User: I'm trying to understand a nanobody designed against a bacterial RatA family toxin, the toxin half of a type II toxin-antitoxin system. The chemical problem is a mixed surface: a greasy strand running through the target's I8, L9, V10 and P11, another strand with L95 beside the acidic D96, and a helix offering V135 and K136, with D143 near the chain's end. A binder has to cover the grease without stranding the charges.
Target sequence: MANVSKSILVPYSSQQMFDLVDDVDSYKEFLPWCSKSEVLSIEGSEMVARLSISKGRVKNSFTTSNRRVESSCIEMNLVDGPFSHLHGAWRFERLDDFACTVSLNLEYEYSNSIVKKVFGVVFGHIMNSIVNAFVKRAGEVYD
Starting nanobody: QVQLVESGGGLVQPGRSLRLSCAASGYKKELKAIAWYRQAPGKQRELVASIVRERYTLYADSVKGRFTISRDNGKNTVYLQMNSLKPEDTAVYYCNVPAYDYWGQGTQVTVSS

Computed backbone of the complex, before any changes:
């Protein structure tokens, strides 16, 4: 069982940060590990999205169902991928119209020891750095 | 060219205080958010404190109540007041502008008898 728990204070609104994380189609534009990102479906607050990871010779993909509460939360549950379990949430806690706290809490287990050995190092690095990557993107988009 | 310069580190006894400063120069826009990180030998760099403008702050649990981050009236100088220092606070302290991934060179803080 692996866990990621990150929080950061940002000078961007909760809506601004929500919009960046919810815009899955744009992930391939600024996340260097992301070779493909696509929204497969949207039904109400539910979005199904697929991310493809490519770093060196390591390639893999996974699909999540994302339940969204506008400007506030994106809860992710595994649909398909190299995990036996994956669940997490982005939370955007409003401080005022110009600032929020961004949090990511994620827990996951790889489907077997080979996946853990080959893919797990790459995925672990990605998840530990992803909050900072979105903060950097916010500076590029909103400043 | 943007530069971040940390100062105020040193060797102190447990229970004493230090005040770190981070001066930013060469930046054309107001730096809305500045953070302090630290890295102890053999450990990963960790967030210590951050401040948005002069108003909102976030602290690591390990330093809450002992450390205070502050900022000089919207200026690009940020301070970290470190009180009740413990040996586990020994680290190189870095200031950082998260949105632009700007980092200083660091200042050493050593807490030892």
């Amino acid at each position: 069982m692996a866990n990621v728990s990150k929080s950061i204070l940002v000078p961007y609104s909760s809506q601004q940060m929500f919009d960046l994380v919810d815009d899955v189609d744009s992930y391939k534009e600024f996340l260097p590990w992301c070779s493909k990102s696509e929204v497969l479906s949207i039904e109400g607050s539910e979005m199904v999205a697929r991310l493809s990871i490519s770093k060196g010779r390591v390639k893999n993909s996974f699909t999540t169902s994302n339940r969204r509460v506008e400007s506030s939360c994106i809860e992710m549950n595994l649909v398909d991928g190299p995990f036996s379990h994956l669940h997490g949430a982005w939370r955007f806690e409003r401080l005022d119209d110009f600032a929020c706290t961004v949090s990511l809490n994620l827990e996951y287990e790889y489907s077997n020891s080979i996946v853990k050995k080959v893919f797990g190092v790459v995925f672990g690095h990605i998840m530990n750095s992803i909050v900072n990557a979105f903060v950097k993107r916010a500076g590029e988009v909103y400043d | 060219q943007v530069q971040l310069v940390e100062s105020g580190g040193g060797l102190v006894q447990p229970g004493r205080s230090l005040r770190l400063s981070c001066a930013a120069s060469g930046y054309k826009k107001e730096l809305k958010a500045i953070a302090w990180y630290r890295q102890a030998p053999g450990k990963q760099r960790e967030l210590v404190a951050s401040i948005v403008r002069e108003r909102y702050t976030l602290y690591a649990d390990s330093v809450k109540g002992r450390f205070t981050i502050s900022r000089d009236n919207g200026k690009n100088t940020v301070y970290l007041q470190m009180n009740s220092l413990k040996p586990e606070d020994t680290a190189v302290y870095y200031c950082n502008v998260p949105a632009y991934d700007y980092w200083g060179q660091g200042t050493q803080v050593t807490v030892s008898s």

Model: Residues are numbered straight along each chain, not by an antibody scheme. Nothing here is measured: the structures are computed, and each effect I report rests on how a structure prediction model scores the interface. Whether any of these designs really binds is unknown. The starting design is the first incumbent, and a variant replaces it only if it is predicted to be better.

User: Start with CDR3. The binder's A99 packs against the target's Y12. Does A to L at position 99 leave predicted binding unchanged?

Model: No, predicted binding goes down. L99 still touches Y12 and adds P11, so contact isn't what is missing. The larger side chain may simply crowd a spot that suits a small one. The incumbent stays.

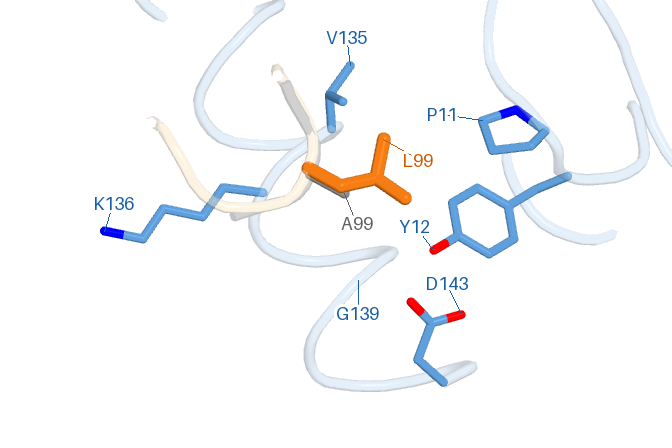
Close-up of A to L at position 99, with the old side chain in gray, the new one in orange, and target residues including P11, Y12 and V135 in blue. Dashes in these pictures mark polar contacts in a single prediction; the text follows the consensus of the predictions, so the two can differ.

User: In CDR2, the binder's L58 lies against the target's S7, I8 and L9. Is the interaction likely to be reinforced by L to F at position 58?

Model: No, it is likely undermined, by the model's estimate. F58 keeps S7 and L9 but loses I8. The bulky, rigid ring probably fits this stretch less well than leucine. L58 stays.

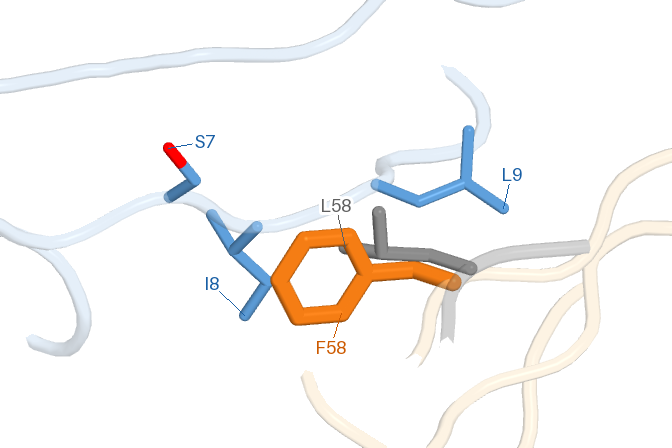
Close-up of L to F at position 58, with the target's S7, I8 and L9.

User: A33 in CDR1 sits on the target's P11. How would you tag the A to I variant at position 33: better, worse or tie?

Model: Worse, and by a large margin in the prediction. The model can't settle on a reliable placement for the variant, so there are no new contacts to interpret. Isoleucine's extra bulk is a plausible culprit. A33 stays.

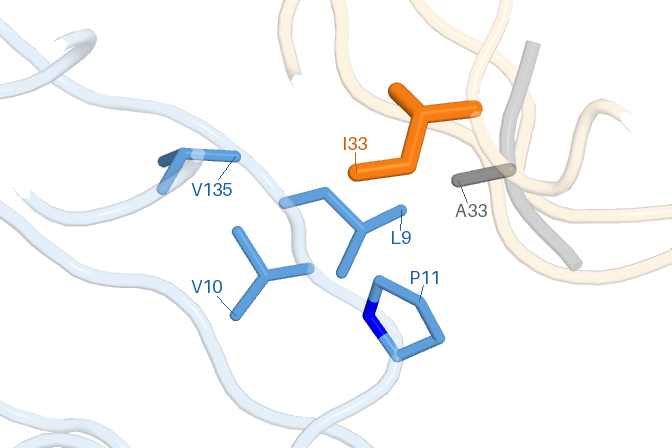
Close-up of A to I at position 33, with the target's L9, V10, P11 and V135.

User: Back in CDR2, V52 covers the target's L9, V10 and P11. Does V to A at position 52 leave predicted binding unchanged?

Model: No, predicted binding goes down sharply. A52 reaches only L9. Elsewhere, the binder's R53 gains an H-bond to the backbone of P11 and its R55 a salt bridge with D96, yet neither rescues the variant. The likely cost is lost greasy surface. V52 stays.

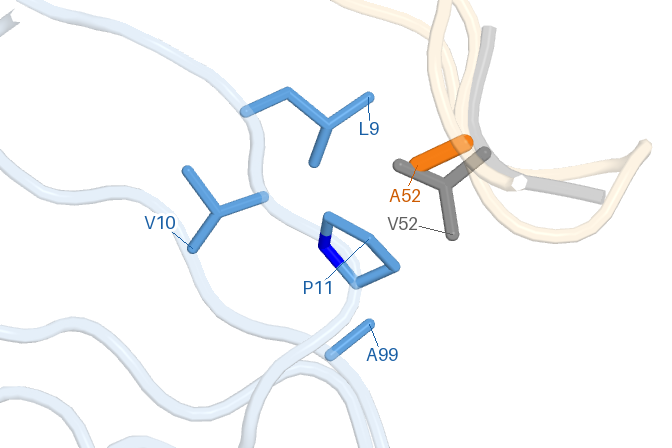
Close-up of V to A at position 52, with the target's L9, V10, P11 and A99.

User: Next door, R53 makes a salt bridge with the target's D96 and an H-bond to the backbone of F98. Is the interaction likely to be reinforced by R to I at position 53?

Model: No, it is likely badly undermined, according to the model, which finds no trustworthy pose. One possible reason is that isoleucine puts a greasy, branched side chain beside an acidic residue. R53 stays.

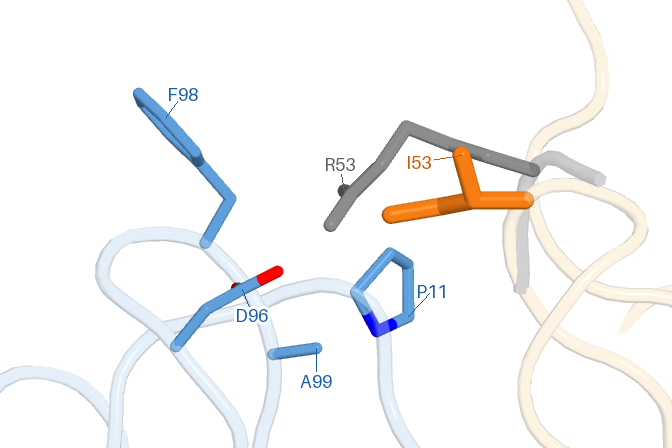
Close-up of R to I at position 53, with the target's P11, D96, F98 and A99.

User: Return to L58, still touching the target's S7, I8 and L9. What tag does L to M at position 58 get?

Model: Better, as predicted. M58 touches the same three residues, so the contacts don't explain the gain. Methionine is also greasy, but unbranched and more flexible, which may help it settle here. The incumbent now carries M58.

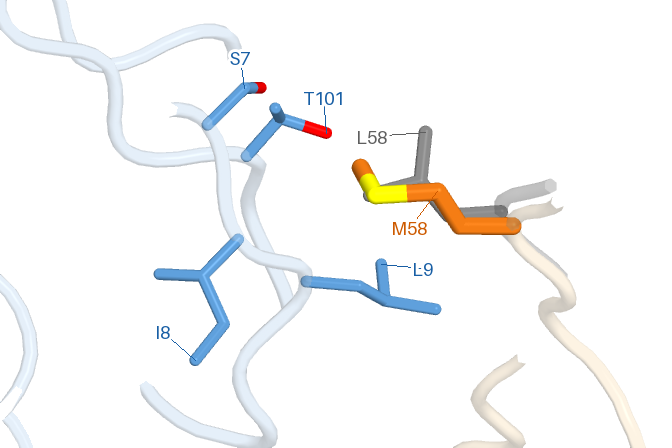
Close-up of L to M at position 58, with the target's S7, I8, L9 and T101.

User: On that design, P98 in CDR3 only grazes the target's I8, V135 and K136. Does P to I at position 98 leave predicted binding unchanged?

Model: No, predicted binding goes up. I98 makes light contact with L9, V10, P11 and V135, a greasy neighborhood that plausibly suits it. The surroundings shift too: the binder's K32 gains a salt bridge with the target's D143, and its A99 now packs on Y12 and V135, while Y100 no longer packs on D143. The gain can't be pinned on I98's own contacts. I98 joins M58 in the incumbent.

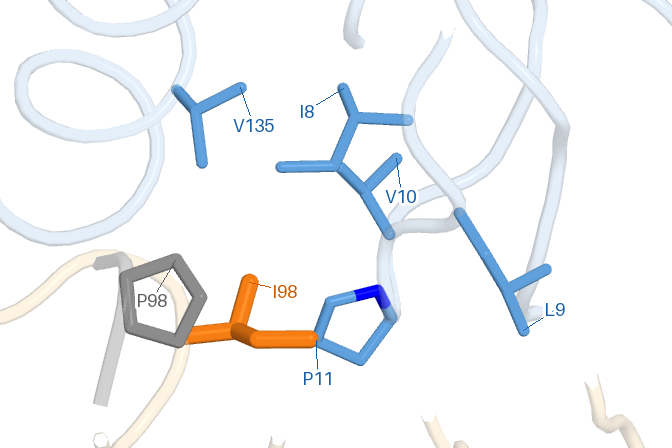
Close-up of P to I at position 98, with the target's I8, L9, V10, P11 and V135.

User: Y56 in CDR2 looks busy. It packs on the target's L9, L95, D96 and A99, and H-bonds to D96 and to the backbone of L95. Is the interaction likely to be reinforced by Y to E at position 56?

Model: No, the prediction is that it is severely undermined, with no dependable pose. Glutamate swaps an aromatic ring for a charged chain in a largely greasy pocket, a likely poor match. Y56 stays.

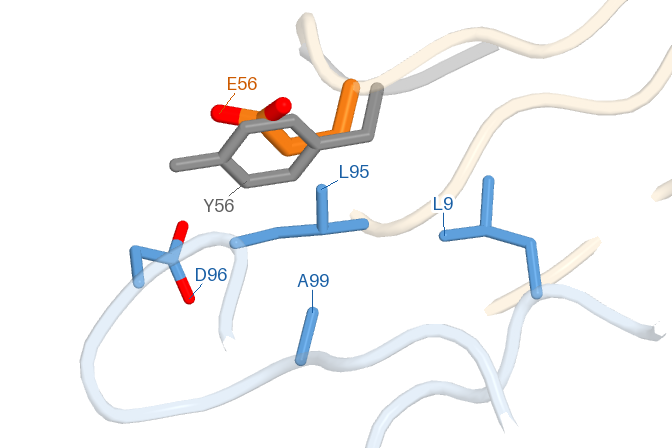
Close-up of Y to E at position 56, with the target's L9, L95, D96 and A99.

User: I34 in CDR1 has no steady contact with the target. How do you tag I to M at position 34?

Model: Tie, in the model's view. M34 makes no steady contact either, and exchanging one greasy residue for another away from the interface plausibly matters little. The salt bridge between the binder's R55 and the target's D96 disappears, without a visible penalty. The incumbent keeps I34.

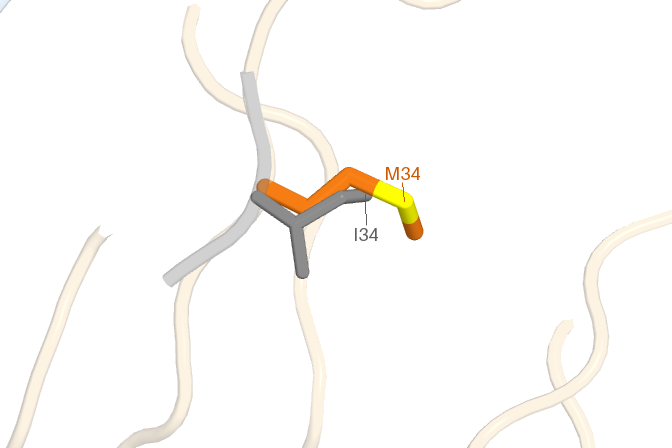
Close-up of I to M at position 34, where no target residue is close enough to be drawn.

User: In this incumbent, R53 H-bonds to the backbone of the target's F98 but no longer pairs with D96. Does R to G at position 53 leave predicted binding unchanged?

Model: Yes, about unchanged. G53 has no steady contact. K32 also loses P11 and D143, and R55 loses D96, while Y100 gains packing on D143. The contacts don't explain why so much loss costs so little. It does suggest that the arginine side chain is dispensable in this background. R53 stays anyway.

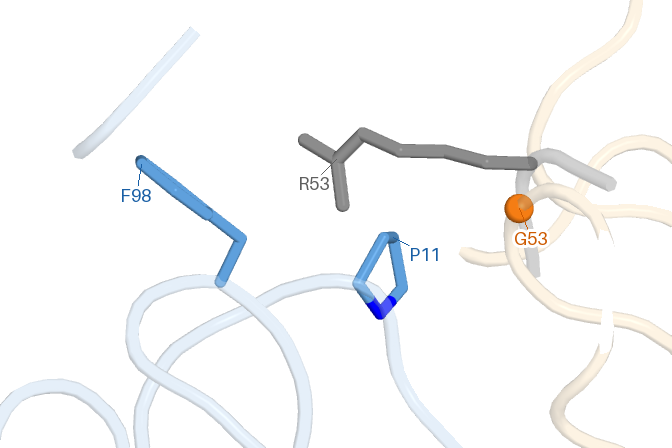
Close-up of R to G at position 53, with the target's P11 and F98.

User: Y56 again, with the same contacts as before. Is the interaction likely to be reinforced by Y to K at position 56, a positive charge near D96?

Model: No, it is likely undermined, and heavily, on the model's reckoning. Again no pose is reliable. Opposite charge evidently isn't enough; the missing aromatic packing is the likelier problem. Y56 stays.

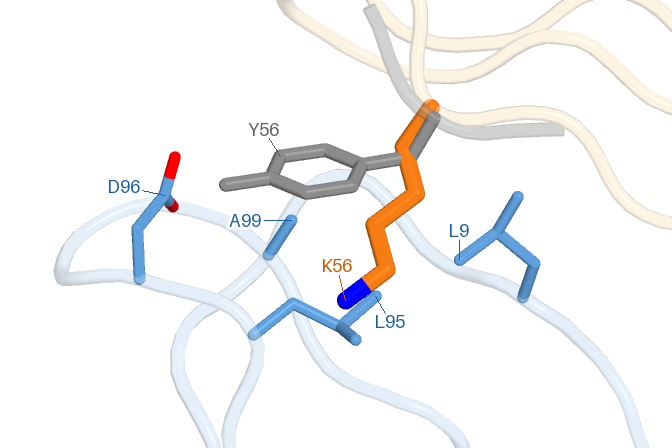
Close-up of Y to K at position 56, laid onto the incumbent's pose, with the target's L9, L95, D96 and A99.

User: S50, at the start of CDR2, just brushes the target's L9. Which tag for S to D at position 50?

Model: Better, by prediction. D50 packs on L9 and H-bonds to its backbone, a polar link that may account for the gain. The binder's L47 also picks up I8, and M58 gains packing on S7, so D50 may not deserve all the credit. The incumbent now carries M58, I98 and D50.

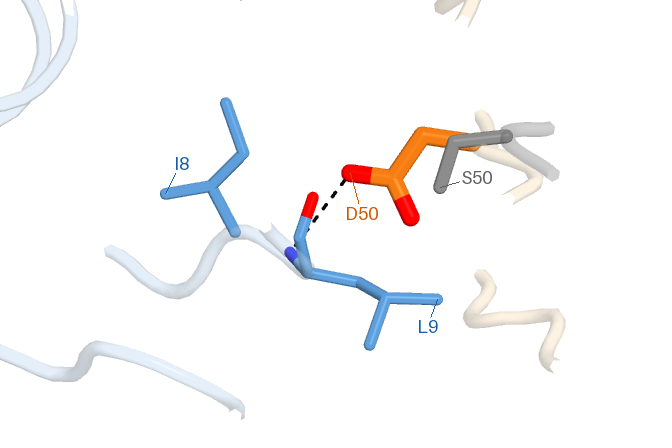
Close-up of S to D at position 50, with the target's I8 and L9.

User: Does A to S at position 33 leave predicted binding unchanged? A33 still packs on the target's P11.

Model: No, predicted binding goes down a great deal. S33 keeps P11, and I98 gains I8, but A99 loses Y12 and Y100 loses its H-bond to D143. Serine is close to alanine in size, so its polarity against a greasy proline is the likelier fault. A33 stays.

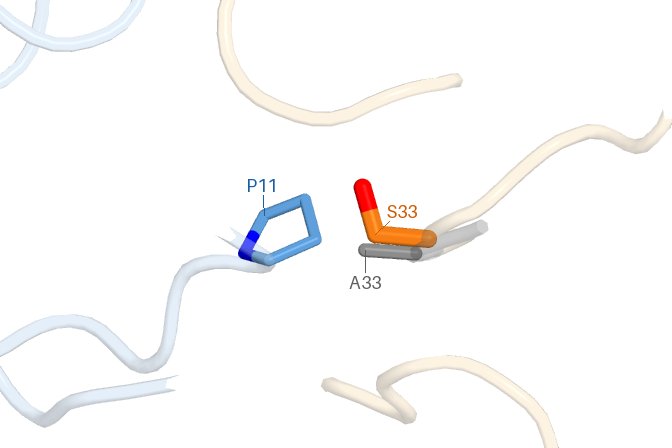
Close-up of A to S at position 33, with the target's P11.

User: D50 now packs on the target's L9 and H-bonds to its backbone. Is the interaction likely to be reinforced by D to M at position 50?

Model: No, it is likely undermined, and the modelled drop is large. M50 packs on I8 and L9 but can't replace the side-chain H-bond, which is the probable cost. Other contacts move as well: R53 and I98 gain some, while L47 loses I8, R55 loses D96 and A99 loses Y12. D50 stays.

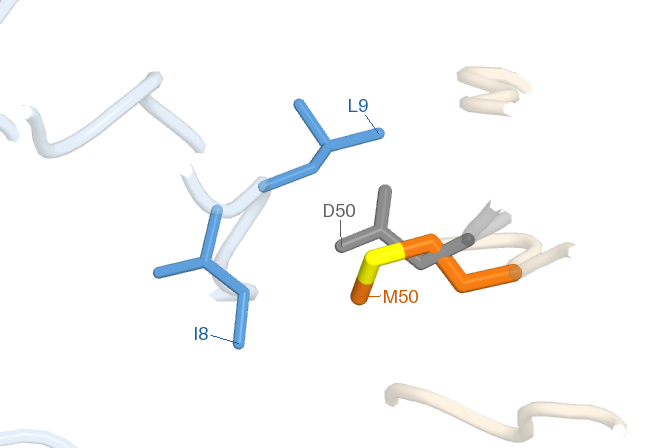
Close-up of D to M at position 50, with the target's I8 and L9.

User: A99 now packs on both Y12 and V135 of the target. What tag does A to L at position 99 get on this incumbent?

Model: Worse, with a large predicted loss. L99 touches P11 and Y12 but gives up V135, and the binder's D101 loses its salt bridge with K136. I98 gains I8, without compensating. Crowding by the larger side chain again fits. A99 stays.

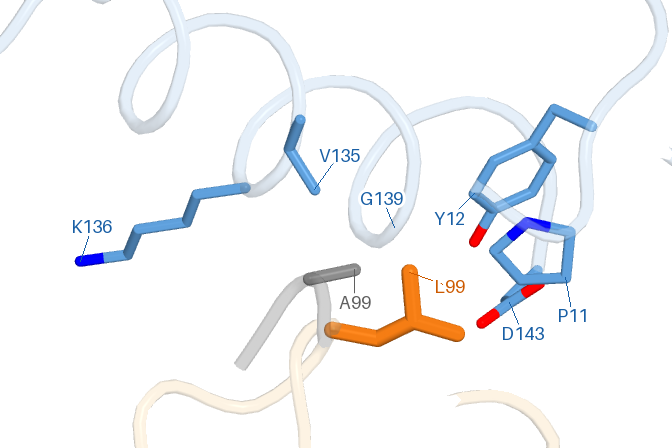
Close-up of A to L at position 99 in the later incumbent, with target residues including Y12, V135 and K136.

User: Y56 now packs on the target's L9, L95, D96 and A99, with an H-bond to D96. Does Y to F at position 56 leave predicted binding unchanged?

Model: Yes, roughly unchanged. F56 keeps all four packing contacts and loses only the H-bond, which suggests the ring matters more than the hydroxyl. With no gain, Y56 stays.

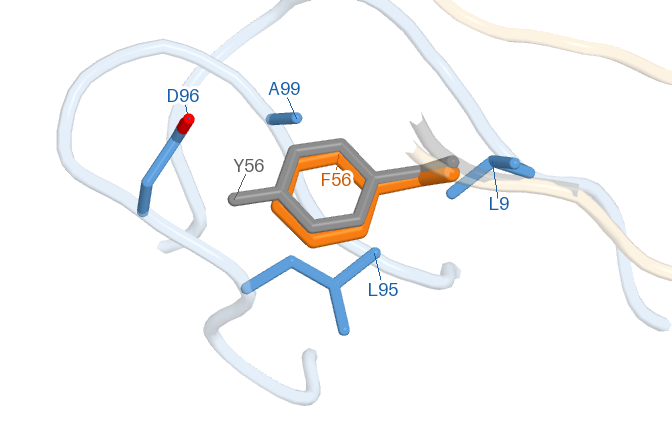
Close-up of Y to F at position 56, with the target's L9, L95, D96 and A99.

User: And Y to E at position 56 on this incumbent, starting from those same contacts: is the interaction likely to be reinforced?

Model: No, the model expects it to be strongly undermined. E56 keeps only L95. R53 gains a salt bridge with D96 and I98 gains I8 and V10, but R55 loses D96, A99 loses Y12 and Y100 loses its H-bond to D143. Loss of the aromatic packing remains the likeliest reason. Y56 stays.

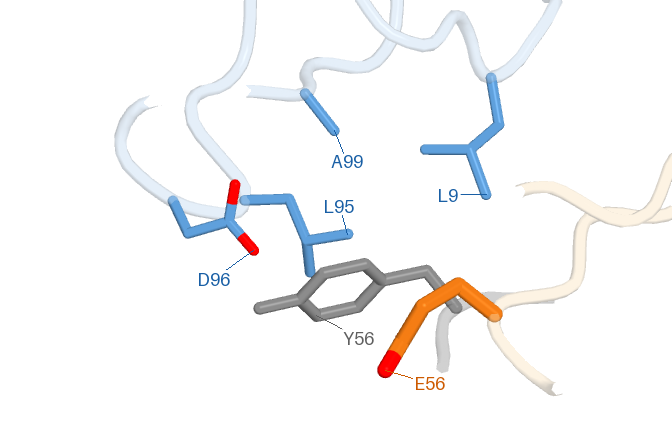
Close-up of Y to E at position 56 in the later incumbent, with the target's L9, L95, D96 and A99.

User: So which design finishes as the best?

Model: The one carrying L to M at position 58, P to I at position 98 and S to D at position 50. It is predicted to be far better than the start, with a confidently modelled interface.
Final nanobody: QVQLVESGGGLVQPGRSLRLSCAASGYKKELKAIAWYRQAPGKQRELVADIVRERYTMYADSVKGRFTISRDNGKNTVYLQMNSLKPEDTAVYYCNVIAYDYWGQGTQVTVSS

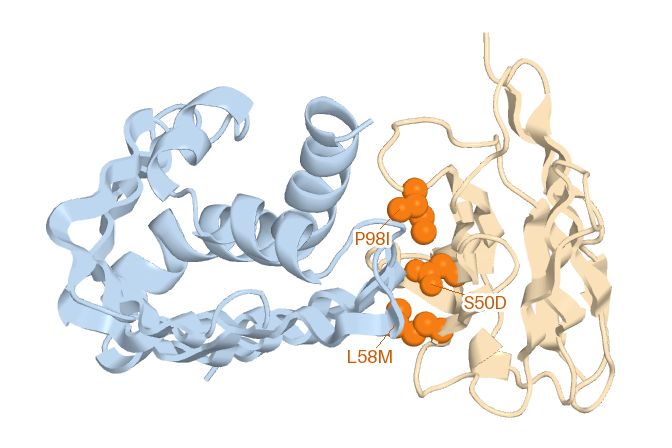
The whole final complex, with the target in pale blue, the binder in pale orange, and the side chains that differ from the start as orange spheres.

User: What does this target seem to want from a binder?

Model: The predictions favor a CDR2 that covers the greasy strands. Position 56 needs an aromatic ring over L9, L95 and A99; either charge there is predicted to be ruinous. Position 52 favors valine over the smaller alanine, and position 58 favors methionine, then leucine, over phenylalanine. Position 50 favors aspartate, probably for its H-bond to the backbone of L9, over serine or methionine.

Around P11 and Y12, the predictions favor small, nonpolar residues: alanine at 33, rather than isoleucine or serine, and alanine at 99, rather than leucine. At 98, isoleucine is preferred to proline, though neighboring contacts shifted with it.

Position 53 is subtler. Glycine is tolerated in a later background, while isoleucine does badly in the starting one, so the thing to avoid seems to be a greasy branched side chain, not the loss of arginine. Salt bridges to D96 come and go without tracking the outcome, so they look secondary to well-fitted greasy packing.